Researcher: The target is a DUF1667 domain-containing protein from Bacillota, with this sequence: MRNLVCIECPIGCSLTAEKSGEQWEVKGNRCTKGVDFAINEITDPRRSICSTVRTTFKTVPRLSVRTQGEVPLNTIFEVMEQINSVKLDHPVHIGEVIIENVSNTGINVIATSDLYYLLEEDQR

The starting binder is: GESLYDKGVKYAEKNMGGKFSDREKKILKKMFEEASSPKELYKAIENFLAIAKAITKDPEAADKADKAIILLNQKPSKLTFNELQLLFLKILNQ

Backbone model:
């Protein structure tokens, strides 16, 4: 039996999921989103990640990034390690791919701030 | 009383050797104020931690932020909205 909290809406249903044969039975949901959420969370949990990469620029030592989609939960340590291993030595624009296919997840890591803009703002 | 956002910014500016910009404060304040589901609150907290990581000059503080981001992503289906607020406060007191 698995206990979960549905995160899809403000209600925050307390869910229970119990394995019945090869299937999961979900209770506590107020809508079908809770059932789908519980089954996906048990069988294939995924996360989107927001973090930062390092840069060589002393005035902007880190730049915000995010995964362009969701990665498997079991890859989070590897994904975070790869993000922390990046040190940008050149400016990038918002949306630019910083890491292609991070940790073999099929998901890119992209810039969520414009490093050209941040370096210009700092010179003022 | 003091909002979760206010506690977070106060803690980070006191303990991490940098200050959030006015733009960062505006964005984060809006995210925390509009968060009504656990999903939205998770995202607000994760963005807070990522920005706090960006402003610190202390490598130890950056490492703590990384560990908190990892911990947060392992918990989302385990916590109610209120429990998530408490987790954030515990992270801040580390």

Modeller: Every structure and every effect on binding here is a computer model's prediction, not a measurement.

Researcher: What does K78H, in the loop after the binder's helix 4, do?

Modeller: It is predicted to bind worse than the starting design, which stays our baseline. Lys78 only grazes the target's Val5, yet with histidine the binder cannot be placed reliably. So slight a contact doesn't explain the loss.

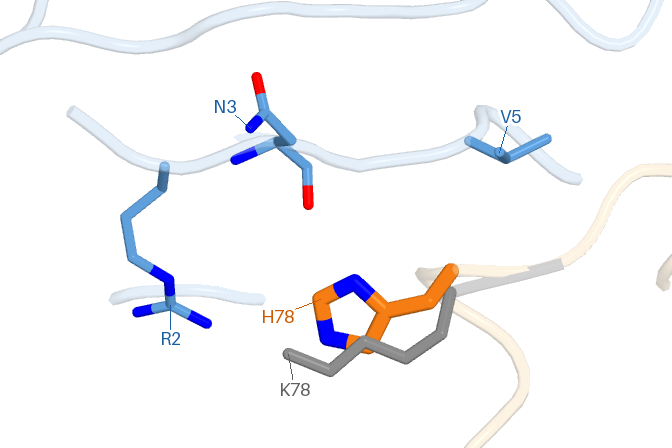
K78H near target Arg2, Asn3 and Val5, with the old side chain gray, the new one orange and target residues blue. Each close-up shows one of several predicted models, with close polar atoms joined by dashes; a bond that most other predictions lack is treated as absent in the text.

Researcher: And K39E, in helix 3?

Modeller: The modelled interface deteriorates. Lys39 rests against the target's Ile7, shares a backbone hydrogen bond with it, and forms a salt bridge with neighbouring Glu8. The mutant's position is uncertain, plausibly because glutamate turns that attraction into repulsion.

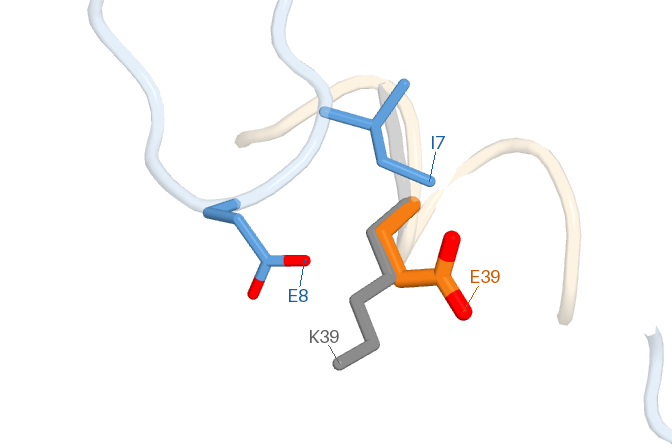
K39E overlaid on the baseline pose, beside target Ile7 and Glu8.

Researcher: What about Q74L, in helix 4?

Modeller: It is predicted to be harmless but no help, so the baseline stands. Gln74 brushes the target's Leu73 and Phe77, and leucine also skims Ile76. A nonpolar side chain suits that patch, but probably buries too little here to matter.

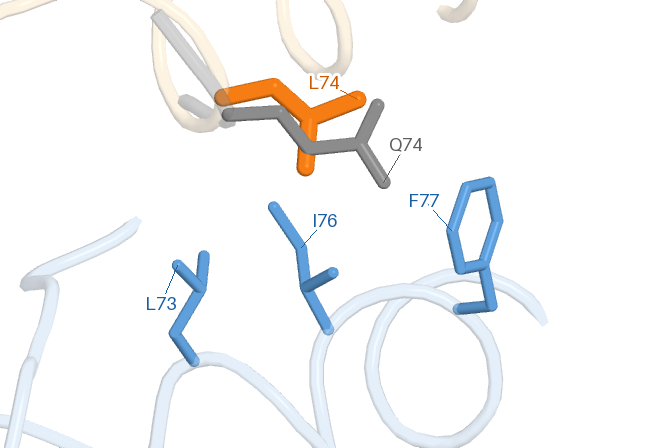
Q74L with target Leu73, Ile76 and Phe77.

Researcher: How does I69M fare, in the same helix?

Modeller: It underperforms in silico. Ile69 sits against the target's Met80, whereas the mutant has no dependable placement. Both side chains are hydrophobic, so the stiffer, branched shape of isoleucine may be what fits.

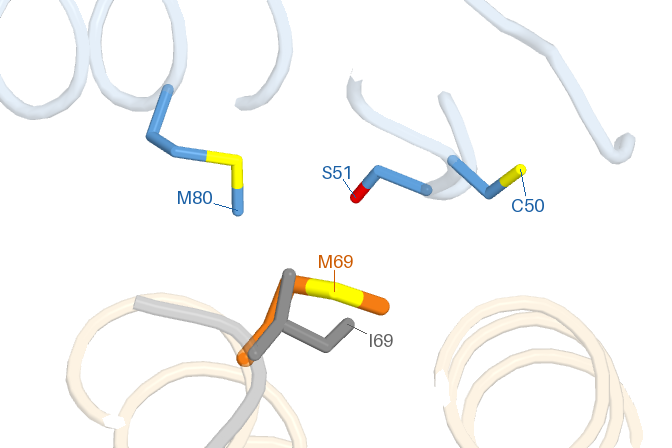
I69M with target Cys50, Ser51 and Met80.

Researcher: What happens with K53D, in helix 3?

Modeller: The modelled interface deteriorates sharply. Lys53 hydrogen-bonds to the target's Ser51, Asn84 and Thr52 backbone, and lies against Arg62 despite their like charges. Aspartate might complement that arginine, but it is short and cannot donate those bonds, which may be why no clear binding arrangement emerges.

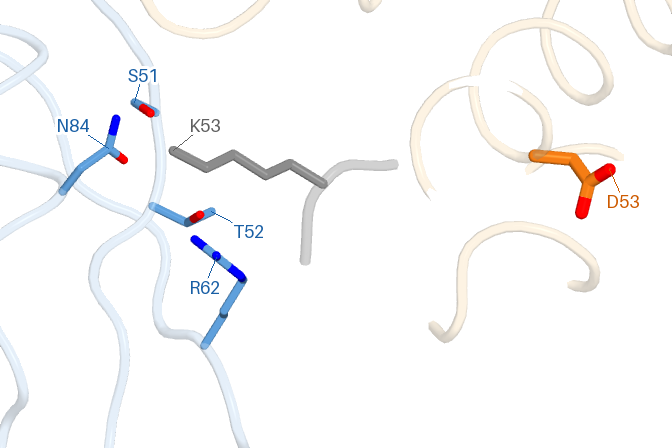
K53D overlaid on the baseline pose, with target Ser51, Thr52, Arg62 and Asn84.

Researcher: And E46D in helix 3, together with L79W in the loop after helix 4?

Modeller: This mutant is predicted to bind far worse. Glu46 lies along the target's Ile49 and Cys50 and hydrogen-bonds to the latter's backbone, while Leu79 just reaches target Val5. The mutant cannot be positioned with confidence. Aspartate may fall short, or tryptophan may be too bulky; their effects can't be separated.

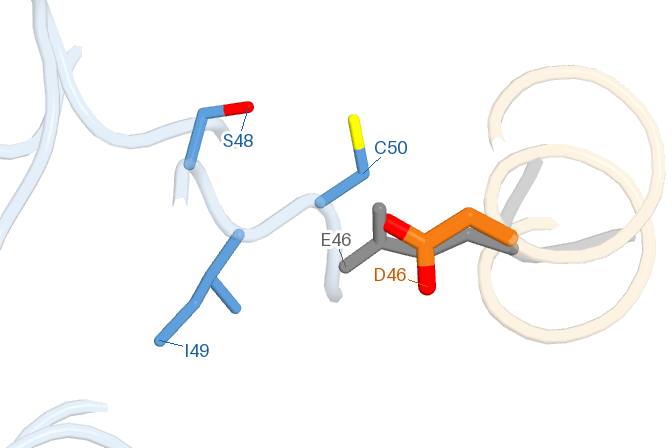
E46D overlaid on the baseline pose, with target Ser48, Ile49 and Cys50.

Researcher: What does L79K do alone?

Modeller: It performs about level with the baseline in silico and isn't kept. Lysine grazes target Val5 just as leucine does. Elsewhere, binder Tyr42 and Asn73 pick up contacts with target Ile7 and Ile49 respectively, and Lys78 hydrogen-bonds to the target's Asn3 backbone, but Ser77 loses its hold on target Glu41. These shifts may cancel out.

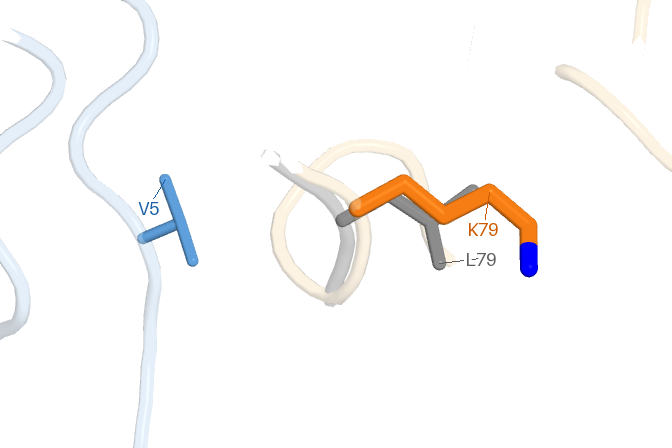
L79K beside target Val5.

Researcher: How about S37L, in the loop leading into helix 3?

Modeller: That change is predicted to be very harmful. Ser37 nestles against the target's Cys9 and Pro10, and with leucine the binder's location becomes unclear. The larger side chain may crowd that target loop, or forfeit serine's ability to cap the start of a helix.

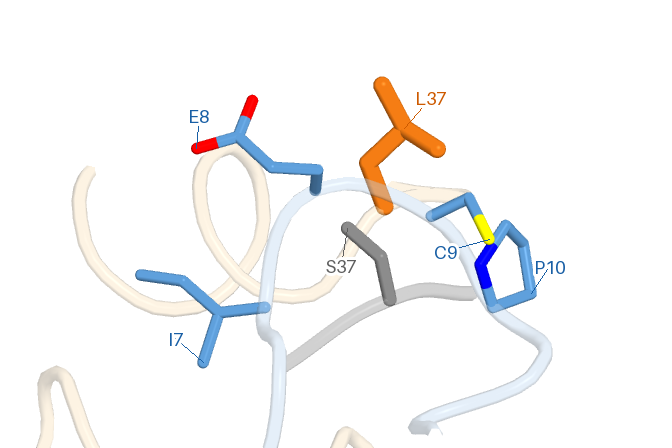
S37L with target Ile7, Glu8, Cys9 and Pro10.

Researcher: What about P59E, at the start of helix 4?

Modeller: The modelled interface improves, and this mutant becomes the baseline. Pro59 has no consistent contact, but glutamate forms salt bridges with the target's Arg54 and Arg62, a charge match that likely explains the gain. The binder's Thr56 backbone also gains a hydrogen bond to Arg62, and the charge of Lys53 no longer sits close to that arginine.

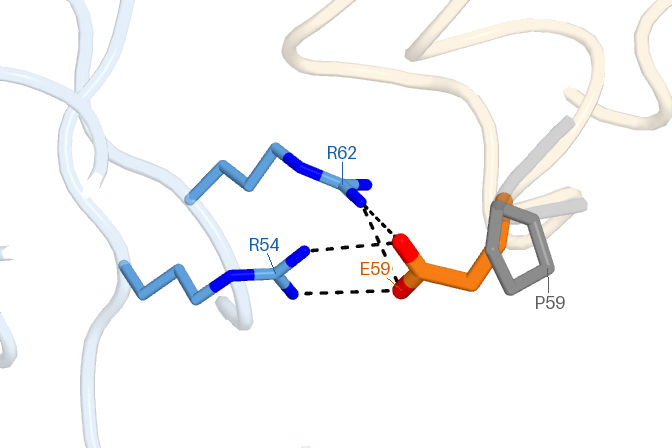
P59E with target Arg54 and Arg62.

Researcher: On that baseline, what do K53N and K78Y do together?

Modeller: They underperform badly in silico. Lys53 hydrogen-bonds to the target's Ser51, Thr52 and Asn84, Lys78 lightly touches target Val5, and the mutant has no trustworthy pose. Asparagine is probably too short for that polar site, though the tyrosine could contribute too.

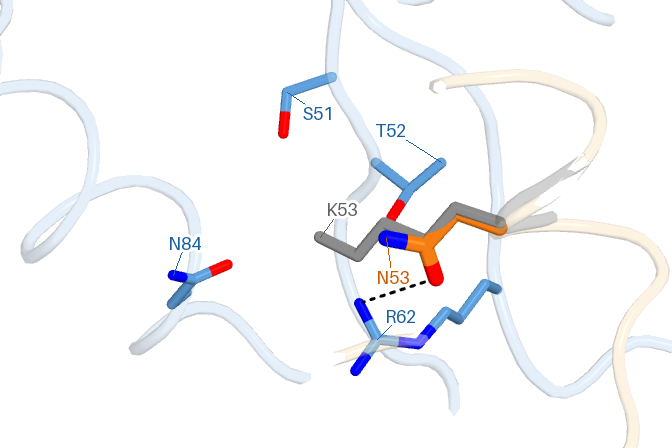
K53N with target Ser51, Thr52, Arg62 and Asn84.

Researcher: And K39E, now with Glu59 present?

Modeller: It is predicted to bind far worse. The baseline's Lys39 still engages target Ile7 and Glu8, and the charge reversal again leaves the binder's placement in doubt. The salt bridges from Glu59 apparently cannot compensate.

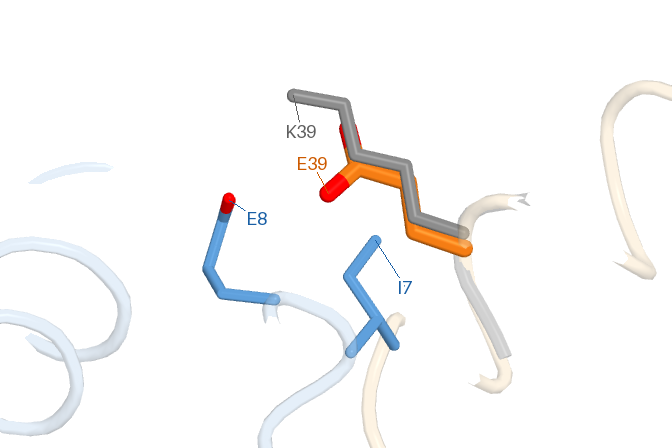
K39E superimposed on the baseline pose, near target Ile7 and Glu8.

Researcher: What comes of D58S, in the loop before helix 4?

Modeller: It outperforms the baseline in silico and is carried forward with P59E. Asp58 makes no lasting contact, and serine only brushes the target's Arg62, so the contacts don't explain the gain. Removing a negative charge beside Glu59 might help the loop settle.

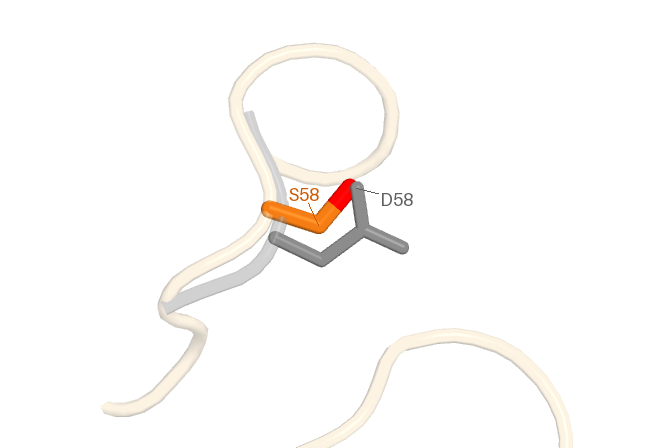
D58S, with no target residue close enough to be drawn.

Researcher: How does Y42R, in helix 3, turn out?

Modeller: The modelled interface deteriorates greatly. Neither tyrosine nor arginine touches the target consistently here, so contacts offer no explanation. The aromatic ring may support the binder's own fold.

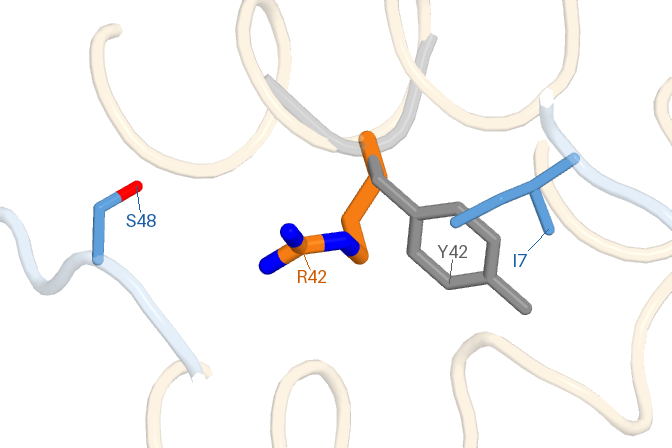
Y42R with target Ile7 and Ser48.

Researcher: What about K53M?

Modeller: It is predicted to be harmful. Methionine lies against the target's Thr52 and Arg62 but lacks lysine's hydrogen bonds to Ser51, Thr52 and Asn84. Binder Lys43 gains hydrogen bonds to target Ser48, while Thr56 and Asp66 lose contacts with target Arg62 and Met80 respectively. Taken with the shorter replacements, this suggests the site needs both reach and a hydrogen-bond donor.

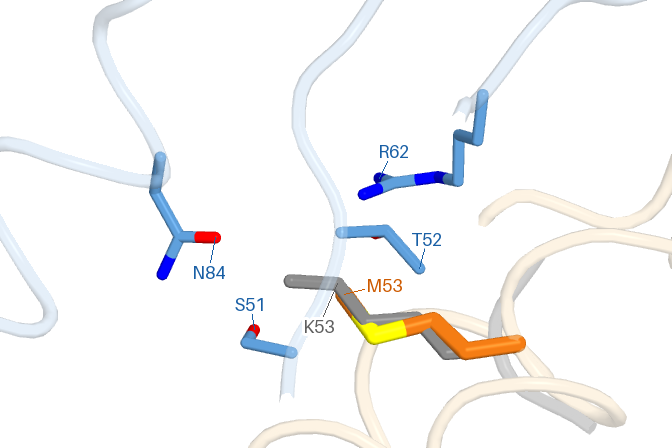
K53M with target Ser51, Thr52, Arg62 and Asn84.

Researcher: And E59R?

Modeller: That mutant underperforms by a wide margin in silico. The salt bridges to target Arg54 and Arg62 disappear, and the new arginine finds no stable partner, presumably because that positive patch repels it.

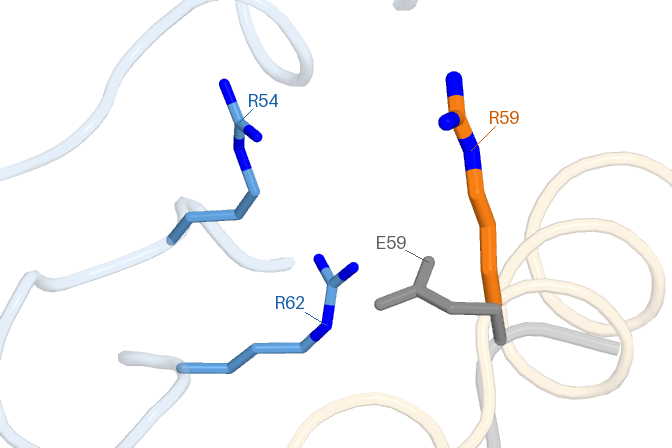
E59R with target Arg54 and Arg62.

Researcher: What if K39E is combined with I70S, in helix 4?

Modeller: The pair is predicted to be very harmful. In the baseline, Lys39 meets target Ile7 and Glu8, and Ile70 presses against target Phe77 and Met80; the mutant's pose is unresolved. Serine would cover that hydrophobic surface poorly, but K39E already fares badly alone, so the cost of I70S is unknown.

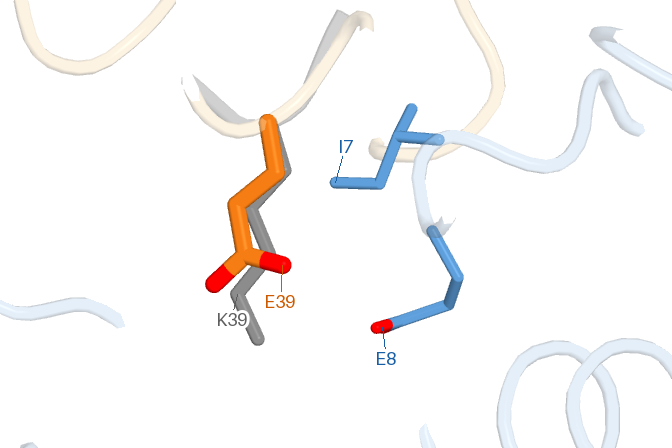
K39E laid onto the baseline pose, with target Ile7 and Glu8.

Researcher: How do R23A in helix 2 and E46M in helix 3 fare together?

Modeller: The mutant is predicted to bind better, and both changes join the baseline. Alanine gives up Arg23's faint contact with target Tyr117. Methionine stays against target Cys50 but loses glutamate's hydrogen bond there and its contact with Ile49. Meanwhile, binder Lys19 engages the target's tail, hydrogen-bonding to the Asp122 backbone, leaning on Gln123 and bonding through its own backbone to Arg124. That may account for the gain, but neither change can be credited alone.

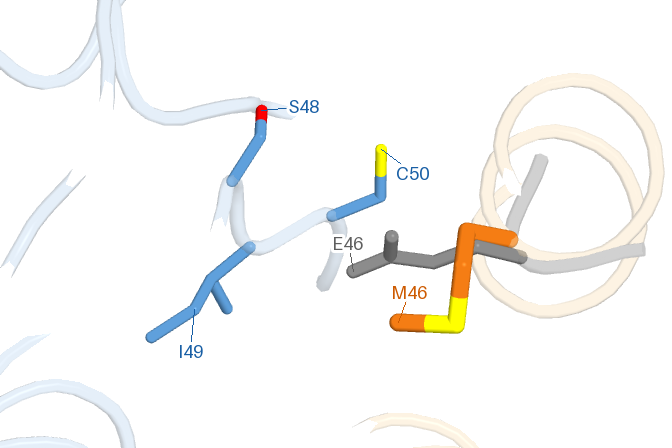
E46M with target Ser48, Ile49 and Cys50.

Researcher: What does E59Y do?

Modeller: The modelled interface deteriorates severely. Tyrosine trades the salt bridges with target Arg54 and Arg62 for a glancing touch on Arg62, and binder Lys19 loses its newly gained contacts with the target's tail. Since neutral tyrosine and positive arginine both fare poorly, the negative charge seems to be what counts.

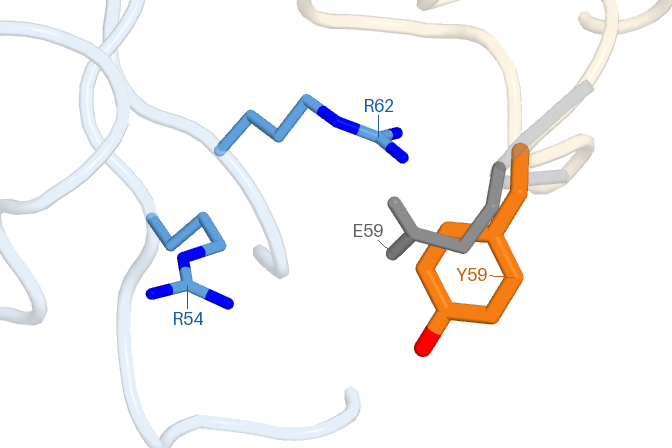
E59Y with target Arg54 and Arg62.

Researcher: Which design is best overall?

Modeller: The one carrying R23A, E46M, D58S and P59E. It is predicted to bind far better than the starting design, with a confidently modelled interface. Its sequence is: GESLYDKGVKYAEKNMGGKFSDAEKKILKKMFEEASSPKELYKAIMNFLAIAKAITKSEEAADKADKAIILLNQKPSKLTFNELQLLFLKILNQ

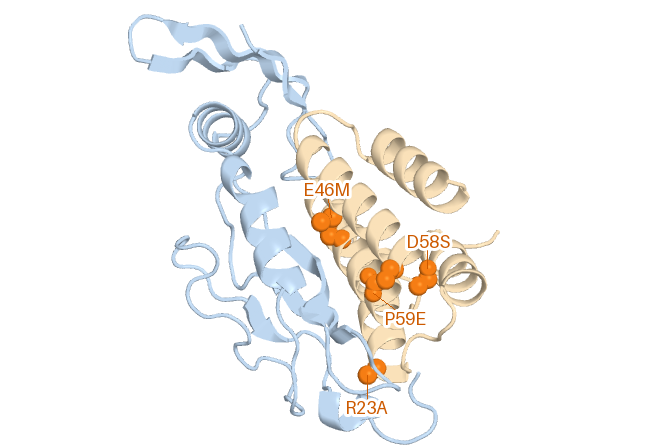
The final complex, with the target pale blue, the binder pale orange and side chains that differ from the start as orange spheres.

Researcher: So what does this target want from a binder?

Modeller: The predictions favor matched charges and well-placed hydrogen bonds: glutamate at binder position 59 facing target Arg54 and Arg62, lysine at 39 beside target Ile7 and Glu8, and lysine at 53 reaching target Ser51, Thr52 and Asn84.

They also favor hydrophobic cover for target Met80 and Phe77, supplied by binder Ile69 and Ile70, and a small serine at 37 against target Cys9. Serine is preferred to aspartate at 58, while Ala23 and Met46 are supported only as a pair. Binder Lys19 and Glu24 meet the target's tail, and Ser77 pairs with the backbone of target Val5, though no mutant changes those positions.

The predictions argue against reversing the charge at 39 or 59, putting tyrosine at 59, using short or nonpolar side chains at 53, and placing leucine at 37 or methionine at 69. They also disfavor Y42R and K78H, so a residue that hardly meets the target is not necessarily free to change.